The target is a helix-turn-helix transcriptional regulator from Bacilli.

Target sequence: MLGRNIKLLRISENLSQDDLAKKIKVSKQSIYVWEKGEVLPDCENLMILSKYFDISIDSLVNTKLSISKTNTKTSEK

Starting antibody Fv, numbered sequentially along each chain: VH: EVQLVQSGAEVKKPGASVKVSCKASGYTFTKYHMHWVRQAPGQGLEWIGYIIPRYGTTTYARKFQGRVTMTADTSTSTVYMELSSLRSEDTAVYYCARRLGLIGIIFGYWGQGTLVTVSS VL: DVQVTQSPSSLSASVGDRVTITCRSSQSISPDDPYATLSWYLHKPGKAPQLLIYEISSRASGVPDRFSGSGSGTDFTLTISSLQPEDFATYYCQQSNLTSATFGQGTKVEIK

Computed backbone of the complex, before any changes:
């Protein structure tokens, strides 16, 4: 779930894996393995991702983000 | 109460530029992409592109690459769209639109529209 | 680029009629697709467009029950079960992915 959410957020900002890696100062390989779900980000990198995308760690980890999950008048999640 | 309030109508000559503003309220401005869509007289809706206000980064539809520039001022919660090298076929109502959710492009909230008329 | 084609381009109908508008997308949209979806908008002259249906079949807030959306793959339908006077407008389908959107050319619904 987490890896899928990272990929959706990245693509939504029109970023390549290399682009995101540069912005949050990790290797491109780190982004790749996180998105595939092979390796989980550590707590520090989770906080960096949360701050970068302006989304709570809880949402990043526990909410299935998708284009079809955006159904409220206020649109705050 | 999400609200998007756009600047007033513009009349321009071919070759000029126009800059339309869209002031947002009722939500956290930096959390959502802002899109622009236009409709020329007798034509359908046409998506132009978007800006990410938090970073100022943009994505433009291929047709508008090189002629459109979008900017954001987070201190005033305002997005601007500038279209240059205007032609008569750029006559249209231009809308800003905020997406419904945090990802994907579903336009839940629209500005009132700005008529841009390009005539010689 | 994704191509989106609506049918018909226009139609004439009377109050109370059942109206069906179709939309075809060149890109297939899988069930529960996290990357792509289809939406419907209503647009009246002098007004901003209004979201009617998102996620293929979900009605937006305040949209009456007479509006319904369906479809999968490449073919999608907006149905108005009993046309009302306020429903005479132009309707647009929109295919969207995470970074771009494509509108159909529109379907004008006119009073007969």
């Amino acid at each position: 779930m987490l890896g899928r959410n990272i990929k959706l957020l990245r693509i939504s900002e029109n970023l390549s894996q290399d682009d995101l890696a540069k912005k949050i100062k990790v290797s491109k390989q780190s982004i790749y393995v996180w998105e595939k779900g092979e390796v989980l980000p550590d707590c520090e990198n989770l906080m960096i991702l949360s701050k970068y995308f302006d989304i709570s760690i809880d949402s990043l980890v526990n909410t299935k983000l998708s284009i079809s999950k955006t159904n409220t008048k206020t649109s705050e999640k | 109460e999400v609200q998007l309030v756009q600047s007033g109508a513009e009349v321009k000559k071919p070759g000029a530029s126009v800059k339309v503003s869209c002031k947002a309220s009722g939500y956290t401005f930096t959390k959502y992409h802002m899109h622009w869509v236009r409709q020329a007289p007798g034509q359908g809706l046409e998506w132009i592109g978007y800006i990410i206000p938090r970073y100022g980064t943009t994505t433009y539809a291929r047709k508008f690459q090189g002629r459109v520039t979008m900017t954001a001022d987070t201190s005033t919660s305002t997005v601007y769209m500038e279209l240059s090298s205007l032609r008569s076929e750029d006559t249209a109502v231009y809308y800003c639109a905020r997406r419904l959710g945090l990802i994907g492009i579903i336009f839940g909230y629209w500005g009132q529209g700005t008529l841009v008329t390009v005539s010689s | 680029d994704v191509q989106v084609t609506q049918s018909p381009s226009s139609l004439s109908a009377s109050v109370g009629d059942r109206v069906t508008i179709t939309c075809r997308s060149s890109q297939s949209i899988s069930p529960d697709d996290p990357y792509a979806t289809l939406s419907w908008y209503l647009h009246k002259p002098g007004k901003a467009p209004q979201l009617l249906i998102y996620e293929i079949s979900s009605r937006a807030s305040g949209v009456p029950d007479r509006f319904s959306g369906s479809g999968s793959g490449t073919d999608f339908t907006l149905t108005i079960s009993s046309l009302q006077p306020e429903d005479f407008a132009t309707y647009y389908c929109q295919q969207s992915n995470l970074t771009s959107a494509t509108f159909g050319q529109g379907t004008k619904v006119e009073i007969k």

All structures and binding outcomes here are computational predictions, not measurements.

## Step 1: heavy-chain Y55H, light-chain Y54Q and E55K

Together, these substitutions are predicted to weaken binding greatly, so the starting design remains the baseline. In that design, heavy-chain Y55 rests against target Y52 and hydrogen-bonds to its backbone. Light-chain E55 contacts target S68 and the K69 and T70 backbone, while light-chain Y54 makes no consistent contact. The variant cannot be placed reliably, leaving the cause unresolved.

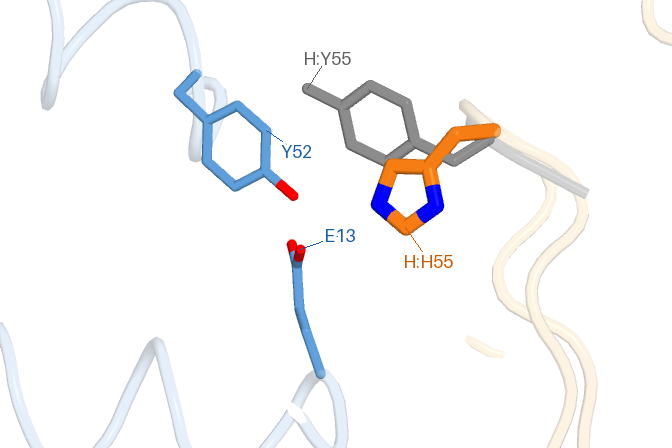
Heavy-chain Y55H, overlaid on the baseline pose, with the old side chain gray, the new one orange and target E13 and Y52 blue. These views use one predicted model apiece and draw its polar contacts as dashes; the text goes by what most predictions agree on, which may be fewer bonds.

## Step 2: heavy-chain I103V

Heavy-chain I103V underperforms in silico and is dropped. The CDR-H3 isoleucine lies against target loop residues L65, S66 and I67. Valine is one carbon smaller and may cover this largely nonpolar patch less well in this background, although the variant's pose is too uncertain to confirm that.

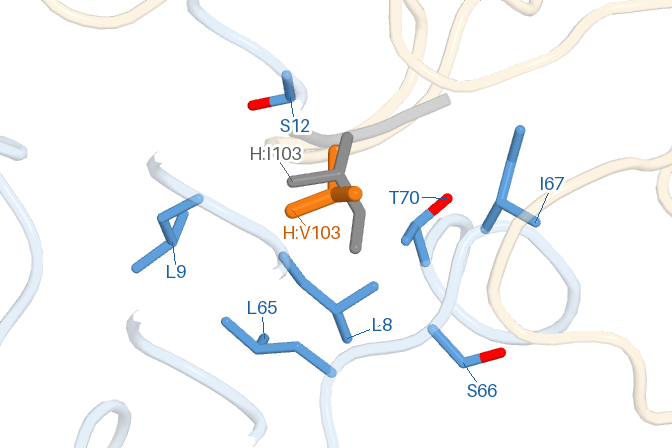
Heavy-chain I103V with target L8, L9, S12, L65, S66 and I67.

## Step 3: heavy-chain Y55M and I105N, light-chain S96F

The predicted effect of these substitutions is negative, and the baseline stands. Methionine lacks the ring and hydroxyl that heavy-chain Y55 offers target Y52, whereas heavy-chain I105 and light-chain S96 only graze target I67. With no dependable pose for the variant, the loss cannot be traced to one change.

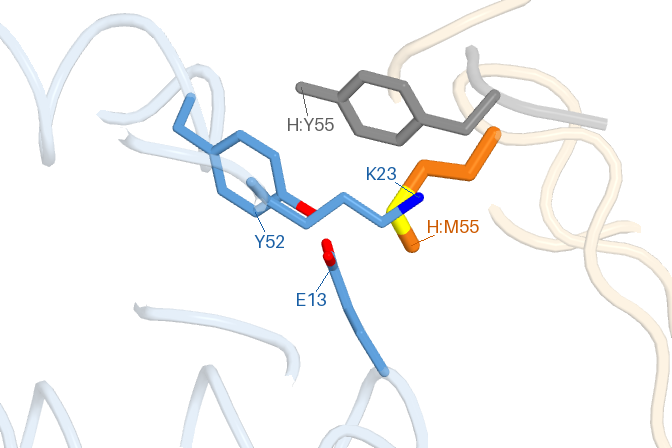
Heavy-chain Y55M with target E13, K23 and Y52.

## Step 4: heavy-chain Y55H

On its own, heavy-chain Y55H is predicted to strengthen binding and enters the baseline. This CDR-H2 histidine preserves both the packing and the backbone hydrogen bond with target Y52. Heavy-chain H33 now meets target E13, while light-chain E55 loses its bond to target T70. A smaller polar ring may fit this site better, which suggests that the light-chain changes drive the loss in step 1.

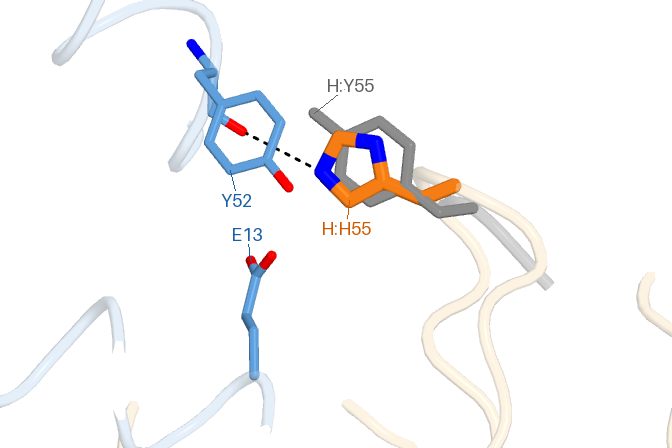
Heavy-chain Y55H with target E13 and Y52.

## Step 5: light-chain P34E and T99L

This pair leaves predicted binding about the same and is not retained. In CDR-L1, glutamate turns proline's glancing contact with target R4 into a salt bridge. In CDR-L3, leucine sits against target I11 and N14, as threonine does. Any benefit may be offset by the loss of the heavy-chain H33 contact with target E13 and the heavy-chain H55 bond to the target Y52 backbone.

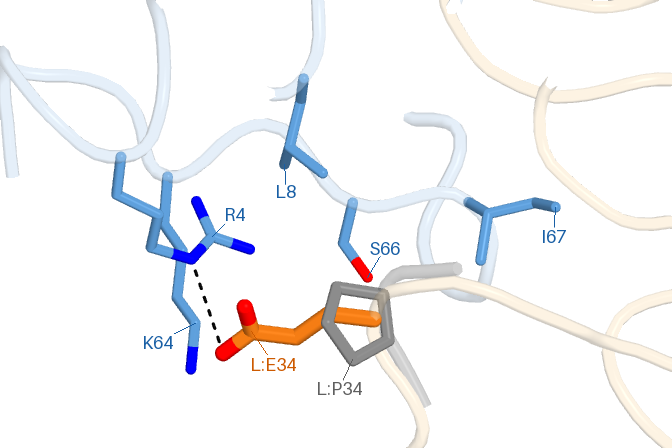
Light-chain P34E with target R4, L8, K64, S66 and I67.

## Step 6: heavy-chain G101A, light-chain Y35H

The double variant is level with the baseline by the score and is set aside. Heavy-chain A101 adds packing against target I67, T70 and N71, but light-chain H35 gives up the tyrosine's contact with target L8. The pose shifts, gaining CDR-H3 backbone hydrogen bonds to target T70 and losing other packing at target E13, I67 and S68. These changes appear to cancel.

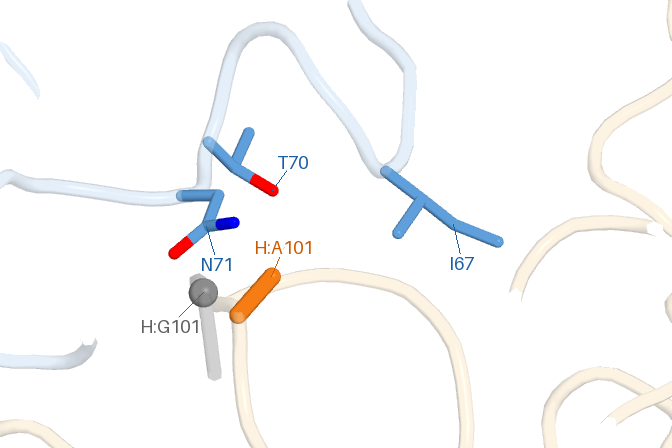
Heavy-chain G101A with target I67, T70 and N71.

## Step 7: heavy-chain Y27E and R54V

This variant is expected to be a weaker binder and is discarded. Heavy-chain R54 forms a salt bridge with target E13, hydrogen-bonds to the target Y52 backbone and lies along F53 and D54. The short, uncharged valine keeps none of this. Heavy-chain position 27 has no lasting contact in either form, making R54V the likelier cause.

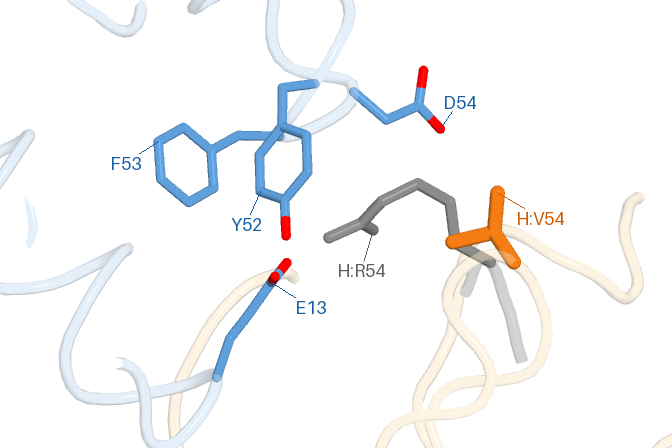
Heavy-chain R54V with target E13, Y52, F53 and D54.

## Step 8: heavy-chain H55R

The predicted effect of heavy-chain H55R is neutral, so histidine stays. Arginine keeps both interactions with target Y52 and adds a salt bridge to target E13, which loses its contact with heavy-chain H33. A second positive charge may add little where heavy-chain R54 already pairs with that glutamate.

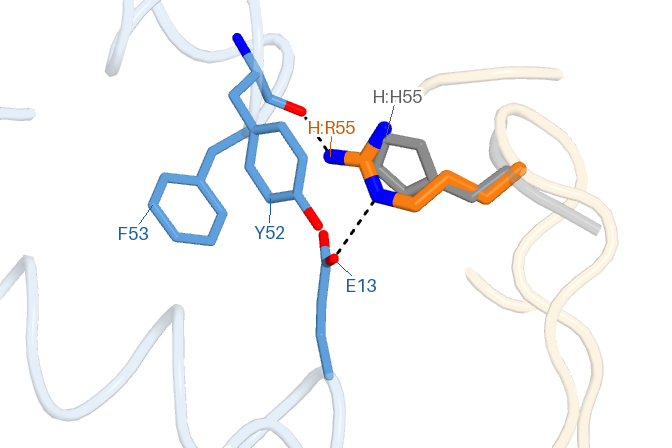
Heavy-chain H55R with target E13, Y52 and F53.

## Step 9: heavy-chain H33Y and T59S

The combination is inferior by the score and is not kept. At heavy-chain position 33, tyrosine trades histidine's contact with target E13 for packing and a backbone hydrogen bond at target S12. Heavy-chain S59 scarcely reaches target N14, to which threonine hydrogen-bonds. Either loss could account for the result.

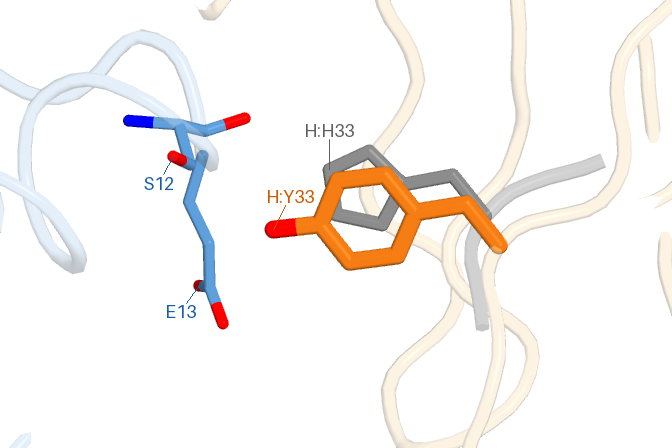
Heavy-chain H33Y with target S12 and E13.

## Step 10: heavy-chain G101Q

Heavy-chain G101Q is predicted to weaken binding, and glycine is retained. Glutamine adds packing and a hydrogen bond at target T70, and other contacts appear elsewhere. However, heavy-chain H33 leaves target E13 and light-chain Y35 leaves target L8. The contacts do not clearly explain the decline.

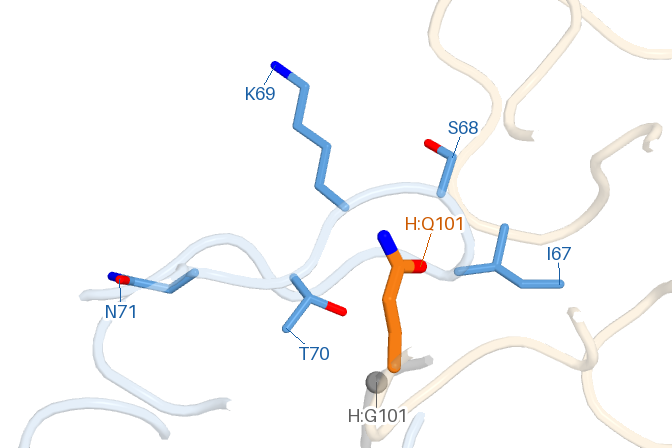
Heavy-chain G101Q with target residues I67 through N71.

## Step 11: heavy-chain L100N and G104I

These CDR-H3 substitutions underperform in silico, leaving the baseline unchanged. Heavy-chain L100 has no persistent contact in this baseline, and asparagine only brushes target T74. Heavy-chain I104 replaces glycine's marginal contacts with packing against target I67 and N71. No lost interaction explains the result, though a β-branched residue in place of glycine could strain the loop.

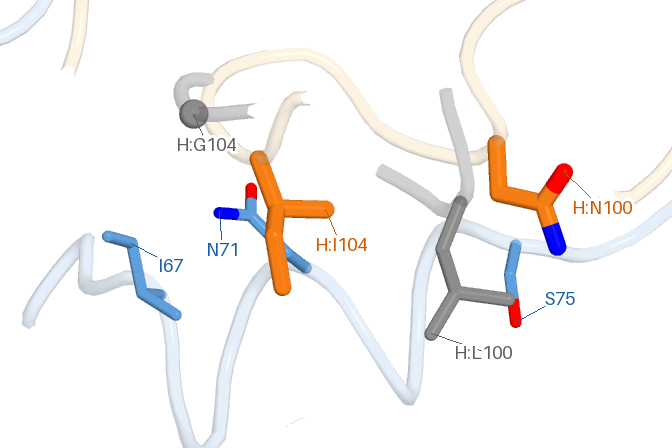
Heavy-chain G104I and L100N with target I67, N71 and S75.

## Step 12: heavy-chain I52V, light-chain P34E

This pair outperforms the baseline in silico, and both substitutions are carried forward. Light-chain E34 again forms a salt bridge with target R4. Heavy-chain V52 maintains isoleucine's packing against target E13, and heavy-chain H33 gains contact with target S12. The charge pair plausibly helps, but the neutral result in step 5 suggests that the accompanying substitution matters.

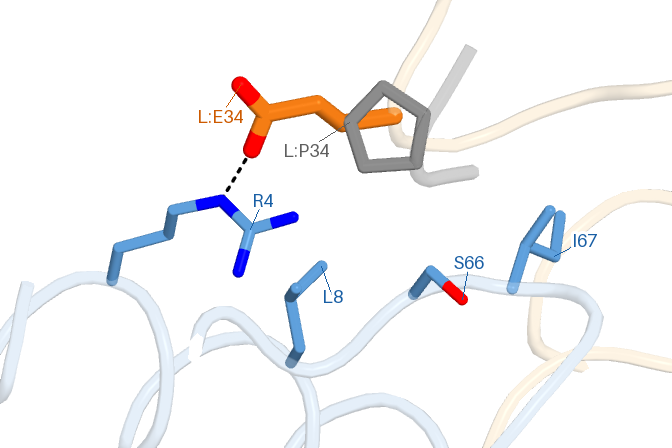
Light-chain P34E with target R4, L8, S66 and I67.

## Step 13: heavy-chain T30H and V52R

With these substitutions, the design is expected to be a weaker binder, and neither is adopted. Heavy-chain position 30 remains at the edge of target D54. Heavy-chain R52 gains a salt bridge to target E13 and a bond to the target Y52 backbone, while the heavy-chain R54 salt bridge moves from target E13 to D54. The two arginines may compete for one site.

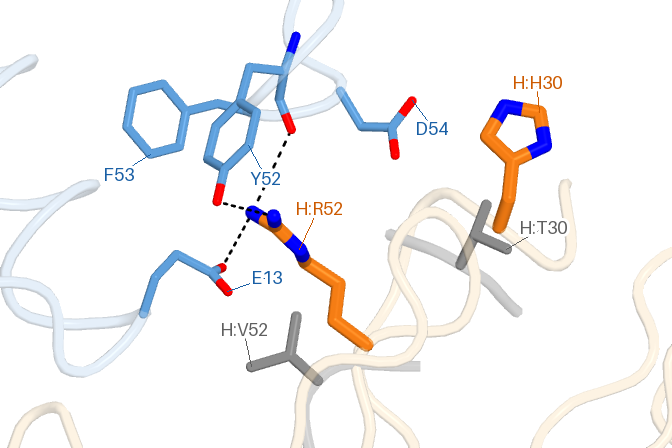
Heavy-chain V52R and T30H with target E13, Y52, F53 and D54.

## Step 14: heavy-chain Y32F, light-chain Y35G

The predicted effect is positive, and this variant becomes the baseline. Both positions lose packing, heavy-chain 32 with target E76 and light-chain 35 with target L8, and light-chain L98 leaves target I67. Meanwhile, heavy-chain K31 gains a salt bridge to target D54 and heavy-chain L100 settles against target S68. The benefit may therefore be indirect.

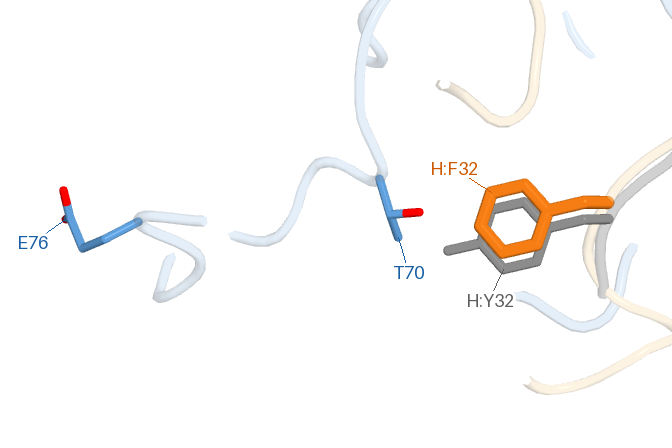
Heavy-chain Y32F with target T70 and E76.

## Step 15: heavy-chain F32Y, I103V and G104L

The triple variant is superior by the score and replaces the baseline. Heavy-chain I103 spans target L8, L9, S12 and L65 through I67, whereas valine keeps only L8. The restored heavy-chain Y32 makes no stable contact, and heavy-chain L104 just skims target S66.

The pose shifts: heavy-chain H55 gains hydrogen bonds to target E13 and Y52, and light-chain E34 meets target S66, while some packing at target N14, I67 and S68 disappears. This rearrangement may explain why I103V, unfavorable alone in step 2, is accommodated here.

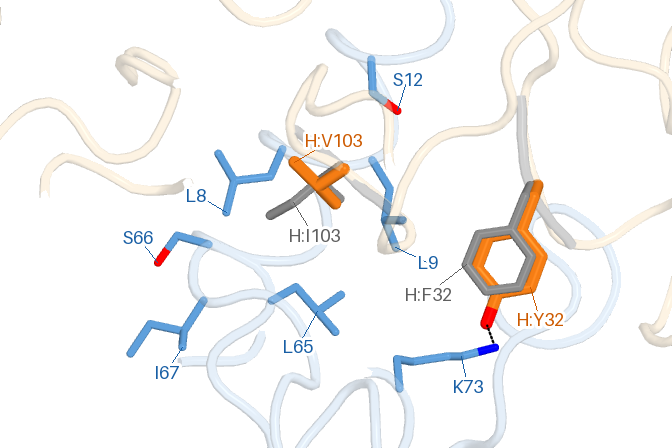
Heavy-chain I103V and F32Y with target L8, L9, S12, L65, S66 and I67.

## Step 16: heavy-chain H33T

Heavy-chain H33T is predicted to weaken binding, so histidine is kept. Its ring lies against target S12 and E13 and hydrogen-bonds to the S12 backbone, whereas threonine hardly reaches S12. Heavy-chain H55 also loses its bonds to target Y52, and heavy-chain R54 its packing with target D54. New CDR-H3 contacts with target L9, N71 and T72 apparently do not compensate.

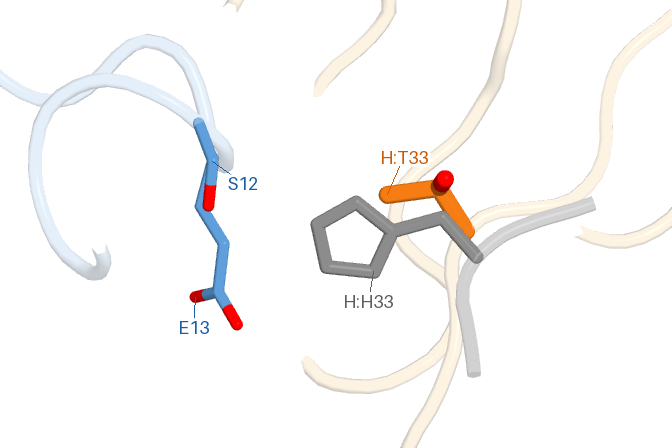
Heavy-chain H33T with target S12 and E13.

## The final design and what the predictions favor

The best design overall is the step 15 variant: VH: EVQLVQSGAEVKKPGASVKVSCKASGYTFTKYHMHWVRQAPGQGLEWIGYIVPRHGTTTYARKFQGRVTMTADTSTSTVYMELSSLRSEDTAVYYCARRLGLVLIIFGYWGQGTLVTVSS VL: DVQVTQSPSSLSASVGDRVTITCRSSQSISPDDEGATLSWYLHKPGKAPQLLIYEISSRASGVPDRFSGSGSGTDFTLTISSLQPEDFATYYCQQSNLTSATFGQGTKVEIK

It carries heavy-chain I52V, Y55H, I103V and G104L with light-chain P34E and Y35G. Its interface is modelled with confidence, and it is expected to be a much stronger binder than the starting design.

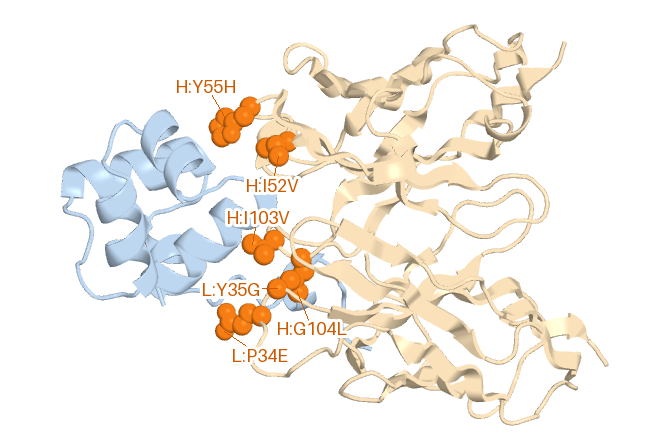
The final complex, with the target pale blue, the binder pale orange and side chains that differ from the start as orange spheres.

The predictions favor a polar heavy-chain network around target S12 to N14 and Y52 to D54. Positive side chains at heavy-chain 31 and 54 pair with target D54 and E13, respectively. Histidines at heavy-chain 33 and 55 combine packing with hydrogen bonding, beside a compact nonpolar residue at 52. The hydroxyls of heavy-chain Y50 and T59 serve target S12 and N14.

On the light chain, the favored design has an acidic residue at 34 facing target R4 and retains E55 for hydrogen bonds to target S68. Light-chain L98 and T99, with an aliphatic residue at heavy-chain 103, cover the nonpolar target L8 and I11.

Among isolated heavy-chain changes, the predictions disfavor threonine at 33, glutamine at 101 and, in the starting background, valine at 103. Combined substitutions argue less firmly against removing heavy-chain R54, adding a competing arginine at heavy-chain 52 or reversing the charge of light-chain E55. Added contacts alone do not ensure a predicted gain, and preserving the network around target E13 appears to matter more.